# Minibinder design against a bacterial DNA starvation/stationary phase protection protein

The binder covered a mostly helical surface of the target, a bacterial DNA starvation/stationary phase protection protein. Charged side chains there surrounded a small nonpolar patch, with an exposed tryptophan toward one end. All structures and binding outcomes here were computed, and none was checked by experiment.

Target sequence: MSVAEAPAPSAVQDTETAAELQPTLVELIALSLMAKQAHWNVTGPFFRPLHQHFDEIADAARGWADDVAERLEAIGVAADGRAPTVVTTSGLSPMPEGKLDGPTAVSLVTDRMAEIAHRVRHRVRQLDDSDLLSQDVLIEVARGLEKHLWMLREQLTRP

Starting binder sequence: MTEEEFQAEVDRINAEHDARKAAINADPGLSGAEKKDARAEVLDDNLDALSELYDRHARERRQ

Predicted starting complex, target first:
Amino acid sequence: MSVAEAPAPSAVQDTETAAELQPTLVELIALSLMAKQAHWNVTGPFFRPLHQHFDEIADAARGWADDVAERLEAIGVAADGRAPTVVTTSGLSPMPEGKLDGPTAVSLVTDRMAEIAHRVRHRVRQLDDSDLLSQDVLIEVARGLEKHLWMLREQLTRP
Amino acid sequence: MTEEEFQAEVDRINAEHDARKAAINADPGLSGAEKKDARAEVLDDNLDALSELYDRHARERRQ
């Protein structure tokens, strides 16, 4: 390892960066499934707009998950989005079984999104300036979560 | 405000964050820990500004 091109500290940094990216991947996969569950099972007078919005959240979460997974691969870490990994490591409360009225569905998805947003904001803080691309990926996730959280909270405050 | 003006404001708020982050990351006078703290503050400012813009936009649409 004494050759002029000794491994750079980036391998250690990539492991630390992966420790922030991998949990985010799992949480976004879980969010996409939770949003689909709400999308299929929501009932009540606001069915159409909620049905559509939950599907939009599911699609957004899948897009963000893909961005995070591709960033993991770009730093040489295999992304792990397998169902057992998601179930055992997301740390998010499961969606209840069965039909959901609108306010309940909104509250459930909002709470889980808020928890993910909190975790992602913290993870951005942990990232070193040596991996600006990973920072940018997580910042875009944080911004997207903030937008959807605002939209869901407006549904809860409608007169 | 129009939807185009709303999106332009979103873009401006995010561009301001991006410029502040770049300046922090390039500052040789800050330690790594100081950079992490400063970036966190700038991100918090960004998300707060977006939230405020979203609230204003929602109020205007209700009127």

The 63-residue binder used two helices. Helix 1 met target Arg143, Ile139 and Asp136, while helix 2 ran from target Asp129 past Arg121 and Arg125 to Trp150 and Glu154. Below, residues numbered above 63 belong to the target and the rest to the binder. Each variant was made from, and compared with, the best design so far, called the incumbent.

## 1. Ser51→Tyr

The Ser51→Tyr change was predicted to hurt binding. Ser51, on helix 2, had only grazed target Glu146, and the tyrosine could not be placed with confidence, so contacts offered no explanation. The starting design remained the incumbent.

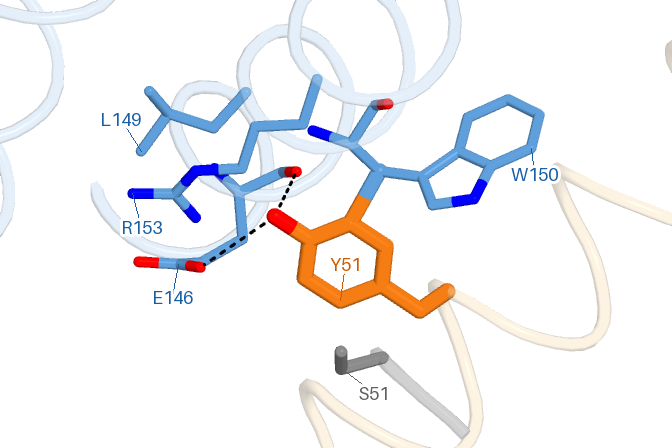
Ser51→Tyr near target Glu146, Leu149, Trp150 and Arg153, with the old side chain gray, the new one orange and target residues blue. Dashes in these pictures mark polar contacts in a single prediction; the text follows the consensus of the predictions, so the two can differ.

## 2. Asp44→Arg

Benchmarked against the incumbent, the Asp44→Arg variant ranked far lower for predicted binding. Asp44, on helix 2, had formed salt bridges with target Arg121 and Arg125. The variant had no reliable pose, but a positive charge facing these arginines would likely turn attraction into repulsion. Asp44 stayed.

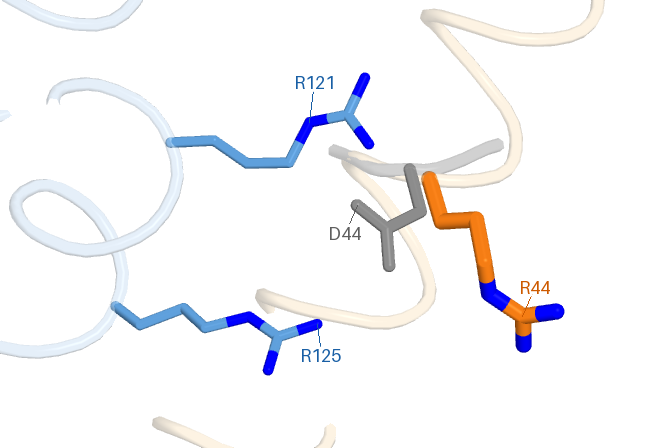
Asp44→Arg laid onto the earlier design's pose, with target Arg121 and Arg125.

## 3. Ser51→Asp + Tyr54→Leu

In silico, Ser51→Asp + Tyr54→Leu sharply lowered affinity for the target. Tyr54, on helix 2, had rested against target Glu146, Lys147 and Trp150, with a backbone hydrogen bond to the tryptophan. No dependable pose emerged. Losing the ring or placing an acid near Glu146 could each have been costly, and both mutations were dropped.

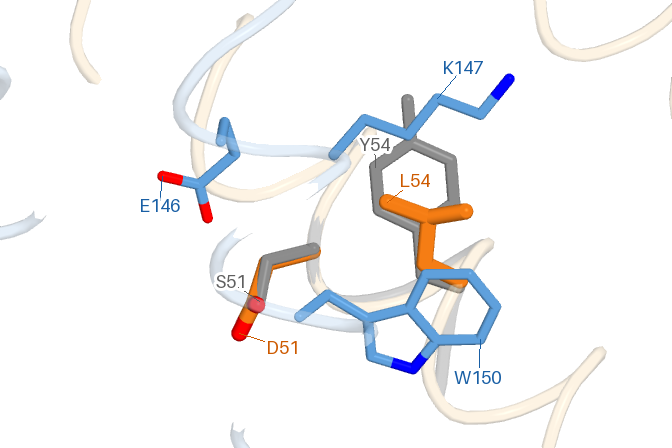
Ser51→Asp + Tyr54→Leu laid onto the earlier design's pose, with target Glu146, Lys147 and Trp150.

## 4. Leu43→Phe

The predicted effect of Leu43→Phe on binding was favorable. On helix 2, leucine had touched target Val124 and Ile139, and phenylalanine reached Arg121 and Ala142 as well. The larger ring probably filled this nonpolar patch better, outweighing losses such as the salt bridge from Lys35 to target Asp129. This variant became the incumbent.

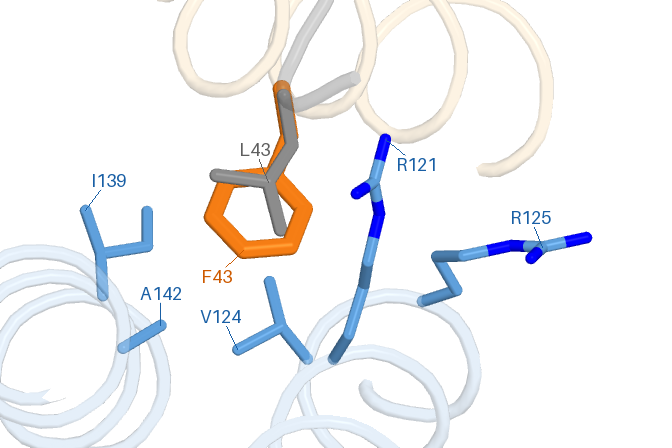
Leu43→Phe among target Arg121, Val124, Arg125, Ile139 and Ala142.

## 5. Ser51→Tyr

As far as modelled binding went, Ser51→Tyr was detrimental on the Phe43 background. Serine had no consistent contact, and tyrosine only brushed target Glu146 and Arg153. The ring seemed to add bulk without finding a partner here, though such faint contacts explained little. It was not kept.

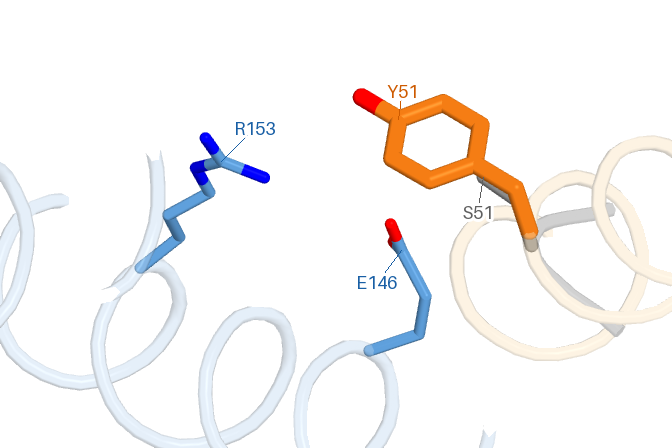
Ser51→Tyr beside target Glu146 and Arg153.

## 6. Tyr54→Trp

The Tyr54→Trp variant showed essentially unchanged predicted binding. Tryptophan lay against target Glu146, Lys147 and Trp150 as tyrosine had, suggesting that either aromatic could cover this surface. The backbone hydrogen bond to Trp150 disappeared, as did salt bridges from Asp18 and Asp48, while Asp55 gained a hydrogen bond to Trp150. Tyr54 was retained.

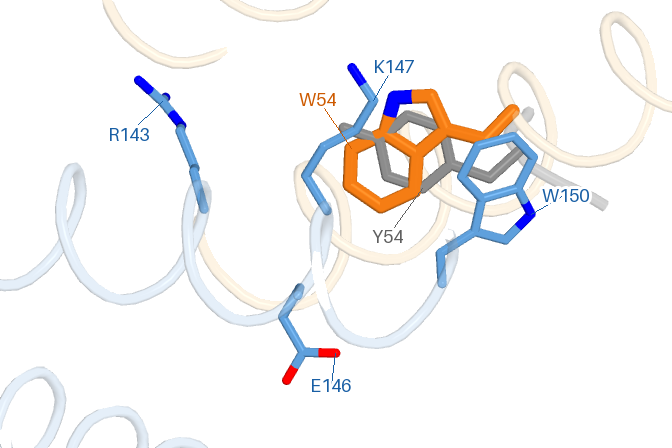
Tyr54→Trp with target Arg143, Glu146, Lys147 and Trp150.

## 7. Asp48→Glu + Leu50→Met

The Asp48→Glu + Leu50→Met change was predicted to hurt binding badly. On helix 2, Asp48 had paired with target Arg121, and Leu50 had skimmed Arg143. Both mutations were chemically conservative, and without a trustworthy pose the drop went unexplained. Neither was carried forward.

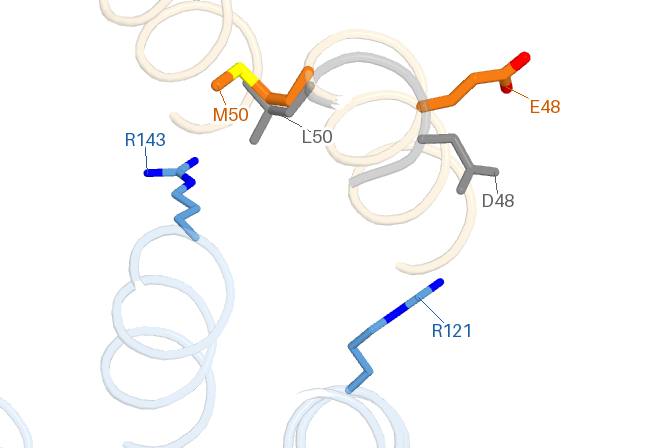
Asp48→Glu + Leu50→Met near target Arg121 and Arg143.

## 8. Leu47→Phe + Ala58→Phe

Against the incumbent, Leu47→Phe + Ala58→Phe ranked lower for computed binding. Both sat on helix 2. Phe47 kept leucine's contacts with target Arg121, Ala142 and Arg143 and added Glu146, while Phe58 met Trp150 and Glu154 as alanine had.

Elsewhere, Phe43 lost Ala142, Asp44 lost its salt bridge to Arg121, and Asn46 lost its hydrogen bond to Arg143. The added bulk may have shifted the helix, and the pair was discarded.

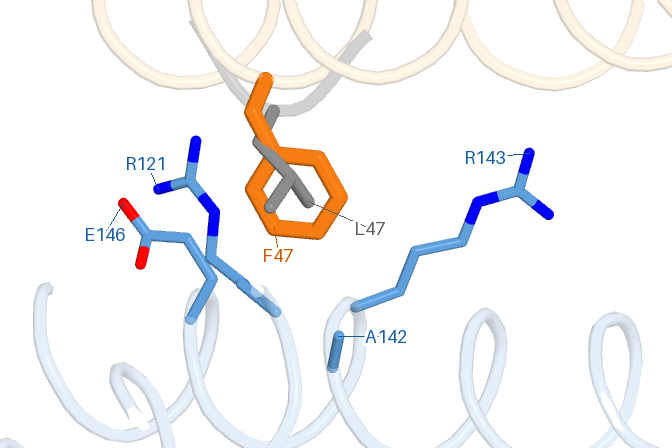
Leu47→Phe with target Arg121, Ala142, Arg143 and Glu146.

## 9. Lys21→Arg + Ser51→Tyr

In silico, Lys21→Arg + Ser51→Tyr raised affinity for the target. On helix 1, Arg21 preserved lysine's hydrogen bond to target Gln135 and salt bridge to Asp136. It also hydrogen-bonded to the Leu132 backbone and leaned on Ile139, as suits a longer side chain with more donors. Tyr51 now packed against and hydrogen-bonded to target Glu146.

Tyr51 alone had ranked lower on the same background, so the gain presumably needed Arg21, but arginine was never tested separately. Both entered the new incumbent.

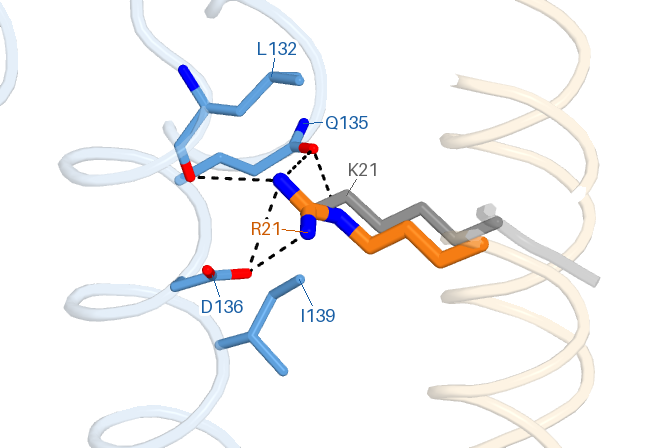
Lys21→Arg with target Leu132, Gln135, Asp136 and Ile139.

## 10. Leu47→Phe

The computed effect of Leu47→Phe on binding was about nil. In this incumbent leucine touched target Arg121, and phenylalanine extended to Ala142, Arg143 and Glu146, so wider contact brought no evident benefit. This cast suspicion on Phe58 in variant 8, although the backgrounds differed. Leu47 stayed.

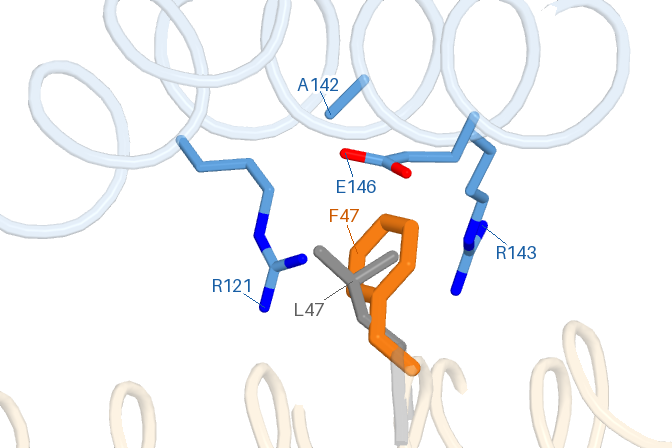
Leu47→Phe beside target Arg121, Ala142, Arg143 and Glu146.

## 11. Phe6→Trp + Ala58→His

For predicted binding, Phe6→Trp + Ala58→His was strongly detrimental. Phe6, on helix 1, had rested on target Trp150, whereas tryptophan found no stable contact. His58 added Trp150 to alanine's contact with Glu154, but Tyr51 lost its hold on target Glu146. Either larger side chain may have unsettled this end of the interface, and both were dropped.

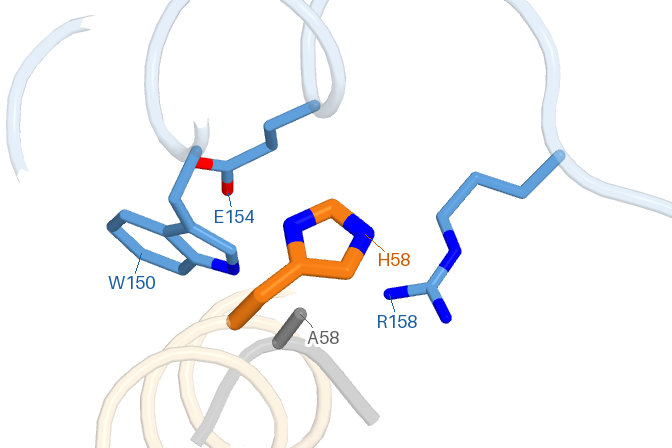
Ala58→His near target Trp150, Glu154 and Arg158.

## 12. Val10→Tyr

The Val10→Tyr variant showed improved binding in the prediction. Valine, on helix 1, had made no lasting contact, while tyrosine reached target Lys147. Phe6 also settled against that lysine, and Phe43 gained target Arg125. Aromatic rings can cover the hydrocarbon stretch of a lysine, which probably helped here. This variant became the incumbent.

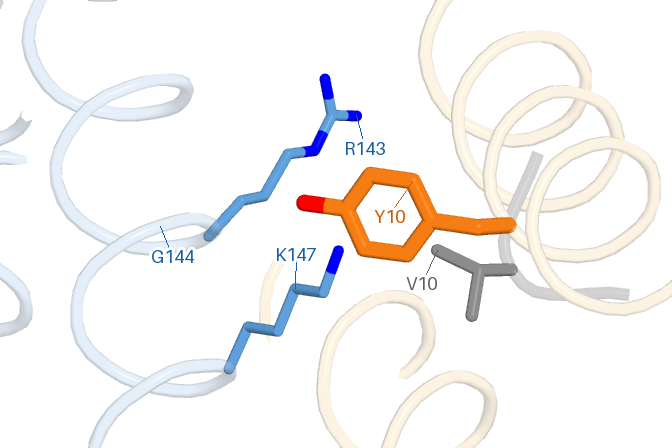
Val10→Tyr with target Arg143, Gly144 and Lys147.

## 13. Phe6→Leu + Phe43→Leu

The Phe6→Leu + Phe43→Leu change was predicted to hurt binding severely. Leu6 lost touch with target Lys147. Leu43 kept only Val124, giving up Arg121, Arg125, Ile139 and Ala142, and new polar contacts elsewhere apparently could not compensate. The result agreed with variant 4, though position 6 may have shared the blame. Both phenylalanines stayed.

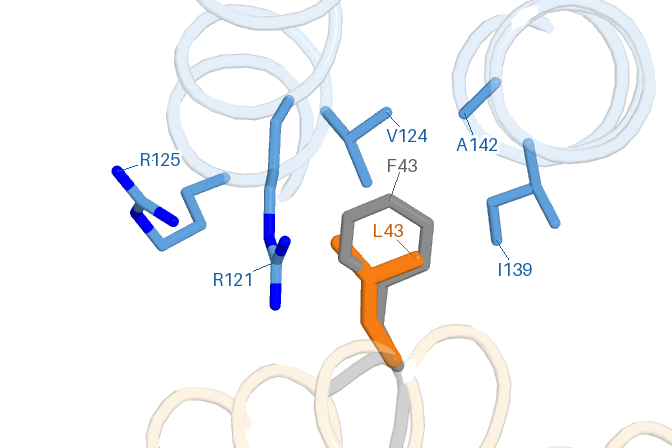
Phe43→Leu among target Arg121, Val124, Arg125, Ile139 and Ala142.

## 14. Tyr54→Lys

Benchmarked against the incumbent, Tyr54→Lys ranked far lower for modelled binding. Lysine still touched target Trp150 but no longer Lys147. Phe6 also left Lys147, and Arg62 lost its salt bridge to target Glu154. A flexible cation beside another lysine was probably a poor substitute for a flat ring, which fit the earlier tolerance of tryptophan. Tyr54 was kept.

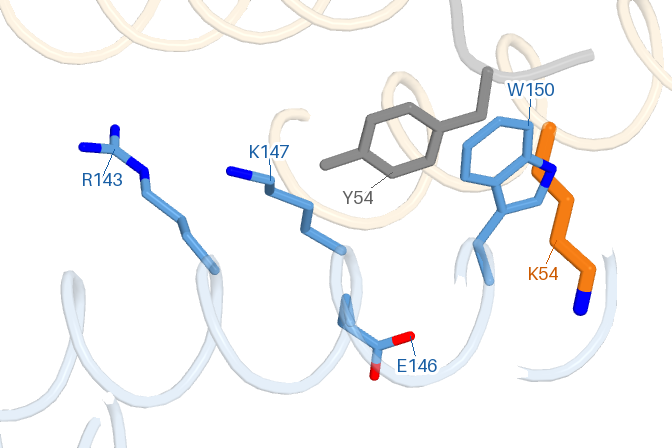
Tyr54→Lys with target Arg143, Glu146, Lys147 and Trp150.

## 15. His57→Arg

In silico, His57→Arg left affinity about where it was. Histidine, on helix 2, had just brushed target Trp150, and arginine lay against it. Such cation–aromatic pairings can be favorable, but this one may have been too peripheral to matter. The incumbent stood.

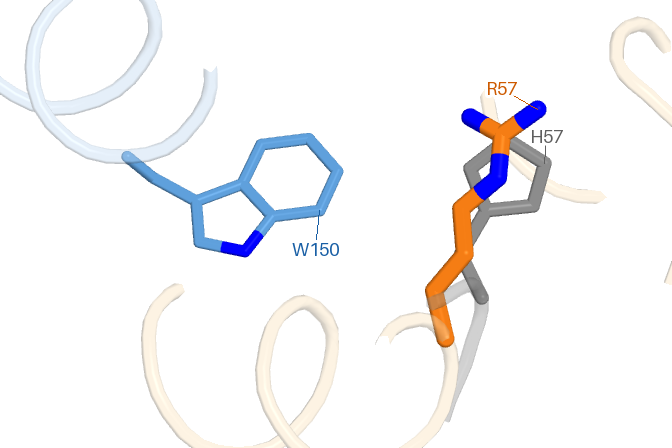
His57→Arg beside target Trp150.

## 16. Asp18→Ser + Val42→Ala

The predicted effect of Asp18→Ser + Val42→Ala on binding was highly unfavorable. Asp18, on helix 1, had formed a salt bridge with target Arg143 despite lying near the like-charged Glu140. Serine made no steady contact, and Asn14 lost its hydrogen bonds to Arg143, although His17 gained one.

Position 42, on helix 2, had no regular target contact in either form. Weaker pairing with Arg143 was a plausible cause, but an effect of Ala42 on the binder's own packing could not be excluded. Neither mutation was kept.

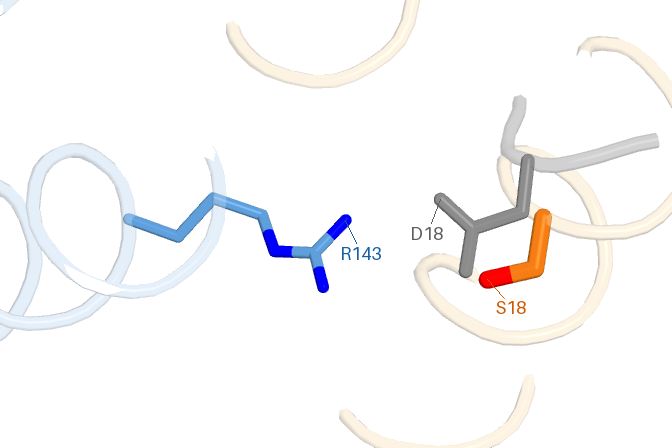
Asp18→Ser near target Arg143.

## 17. Lys35→Asn

As far as computed binding went, Lys35→Asn was detrimental. Lysine, on helix 2, had made only glancing contact with target Asp129. Asparagine packed against it, but Arg39 lost its salt bridge to the same residue. Positive charge near this acidic loop may have been worth more than closer contact. Lys35 stayed.

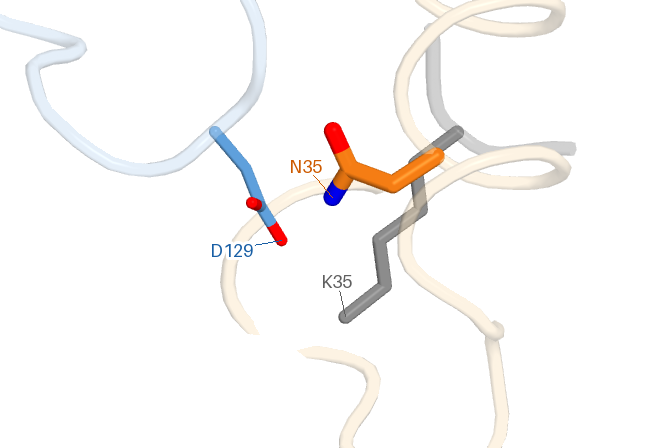
Lys35→Asn beside target Asp129.

## 18. Phe6→Ile

The Phe6→Ile variant showed greatly reduced predicted binding. Isoleucine did not maintain phenylalanine's contact with target Lys147. Farther away, Ala40 and Phe43 lost target Arg125, and Arg39 lost its salt bridge to Asp129. Tryptophan and leucine had also lost contact at position 6, suggesting that phenylalanine's particular shape helped seat the binder. Phe6 was retained.

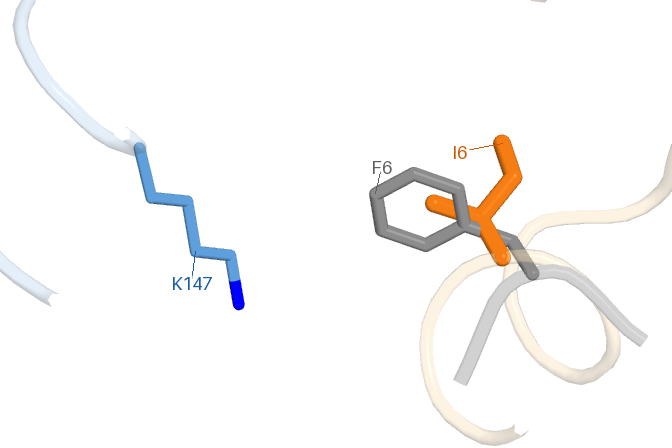
Phe6→Ile near target Lys147.

## The final design and what the target wants

The best design was variant 12, carrying Val10→Tyr + Lys21→Arg + Leu43→Phe + Ser51→Tyr. It ranked far above the start for predicted binding, and its interface was modelled with confidence.

Final binder sequence: MTEEEFQAEYDRINAEHDARRAAINADPGLSGAEKKDARAEVFDDNLDALYELYDRHARERRQ

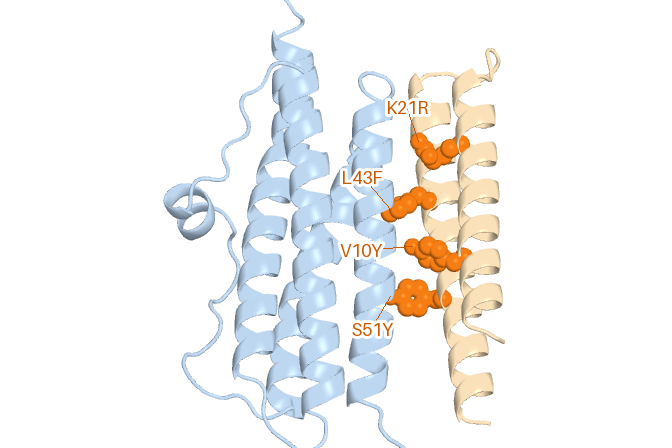
The final complex, with the target pale blue, the binder pale orange and side chains that differ from the start as orange spheres.

The predictions favored aromatic packing in two places. Binder Phe43 covered the patch around target Val124, Ile139 and Ala142. Phe6, Tyr10 and Tyr54 gathered at target Lys147, with Tyr54 also covering Trp150, a role tryptophan could fill on an earlier background.

Around these, the models favored complementary charge: Asp44 facing target Arg125, probably Asp18 facing Arg143, and Lys35 near the loop where Arg39 paired with Asp129. Arg21 at target Asp136 and Tyr51 at Glu146 were favored as a pair, while Tyr51 without Arg21 was not.

The predictions argued against positive charge at binder positions 44 and 54, against replacing Phe6 and, less certainly, against bulk at 58. Larger side chains at 47 and 57 added contact without a predicted gain in binding.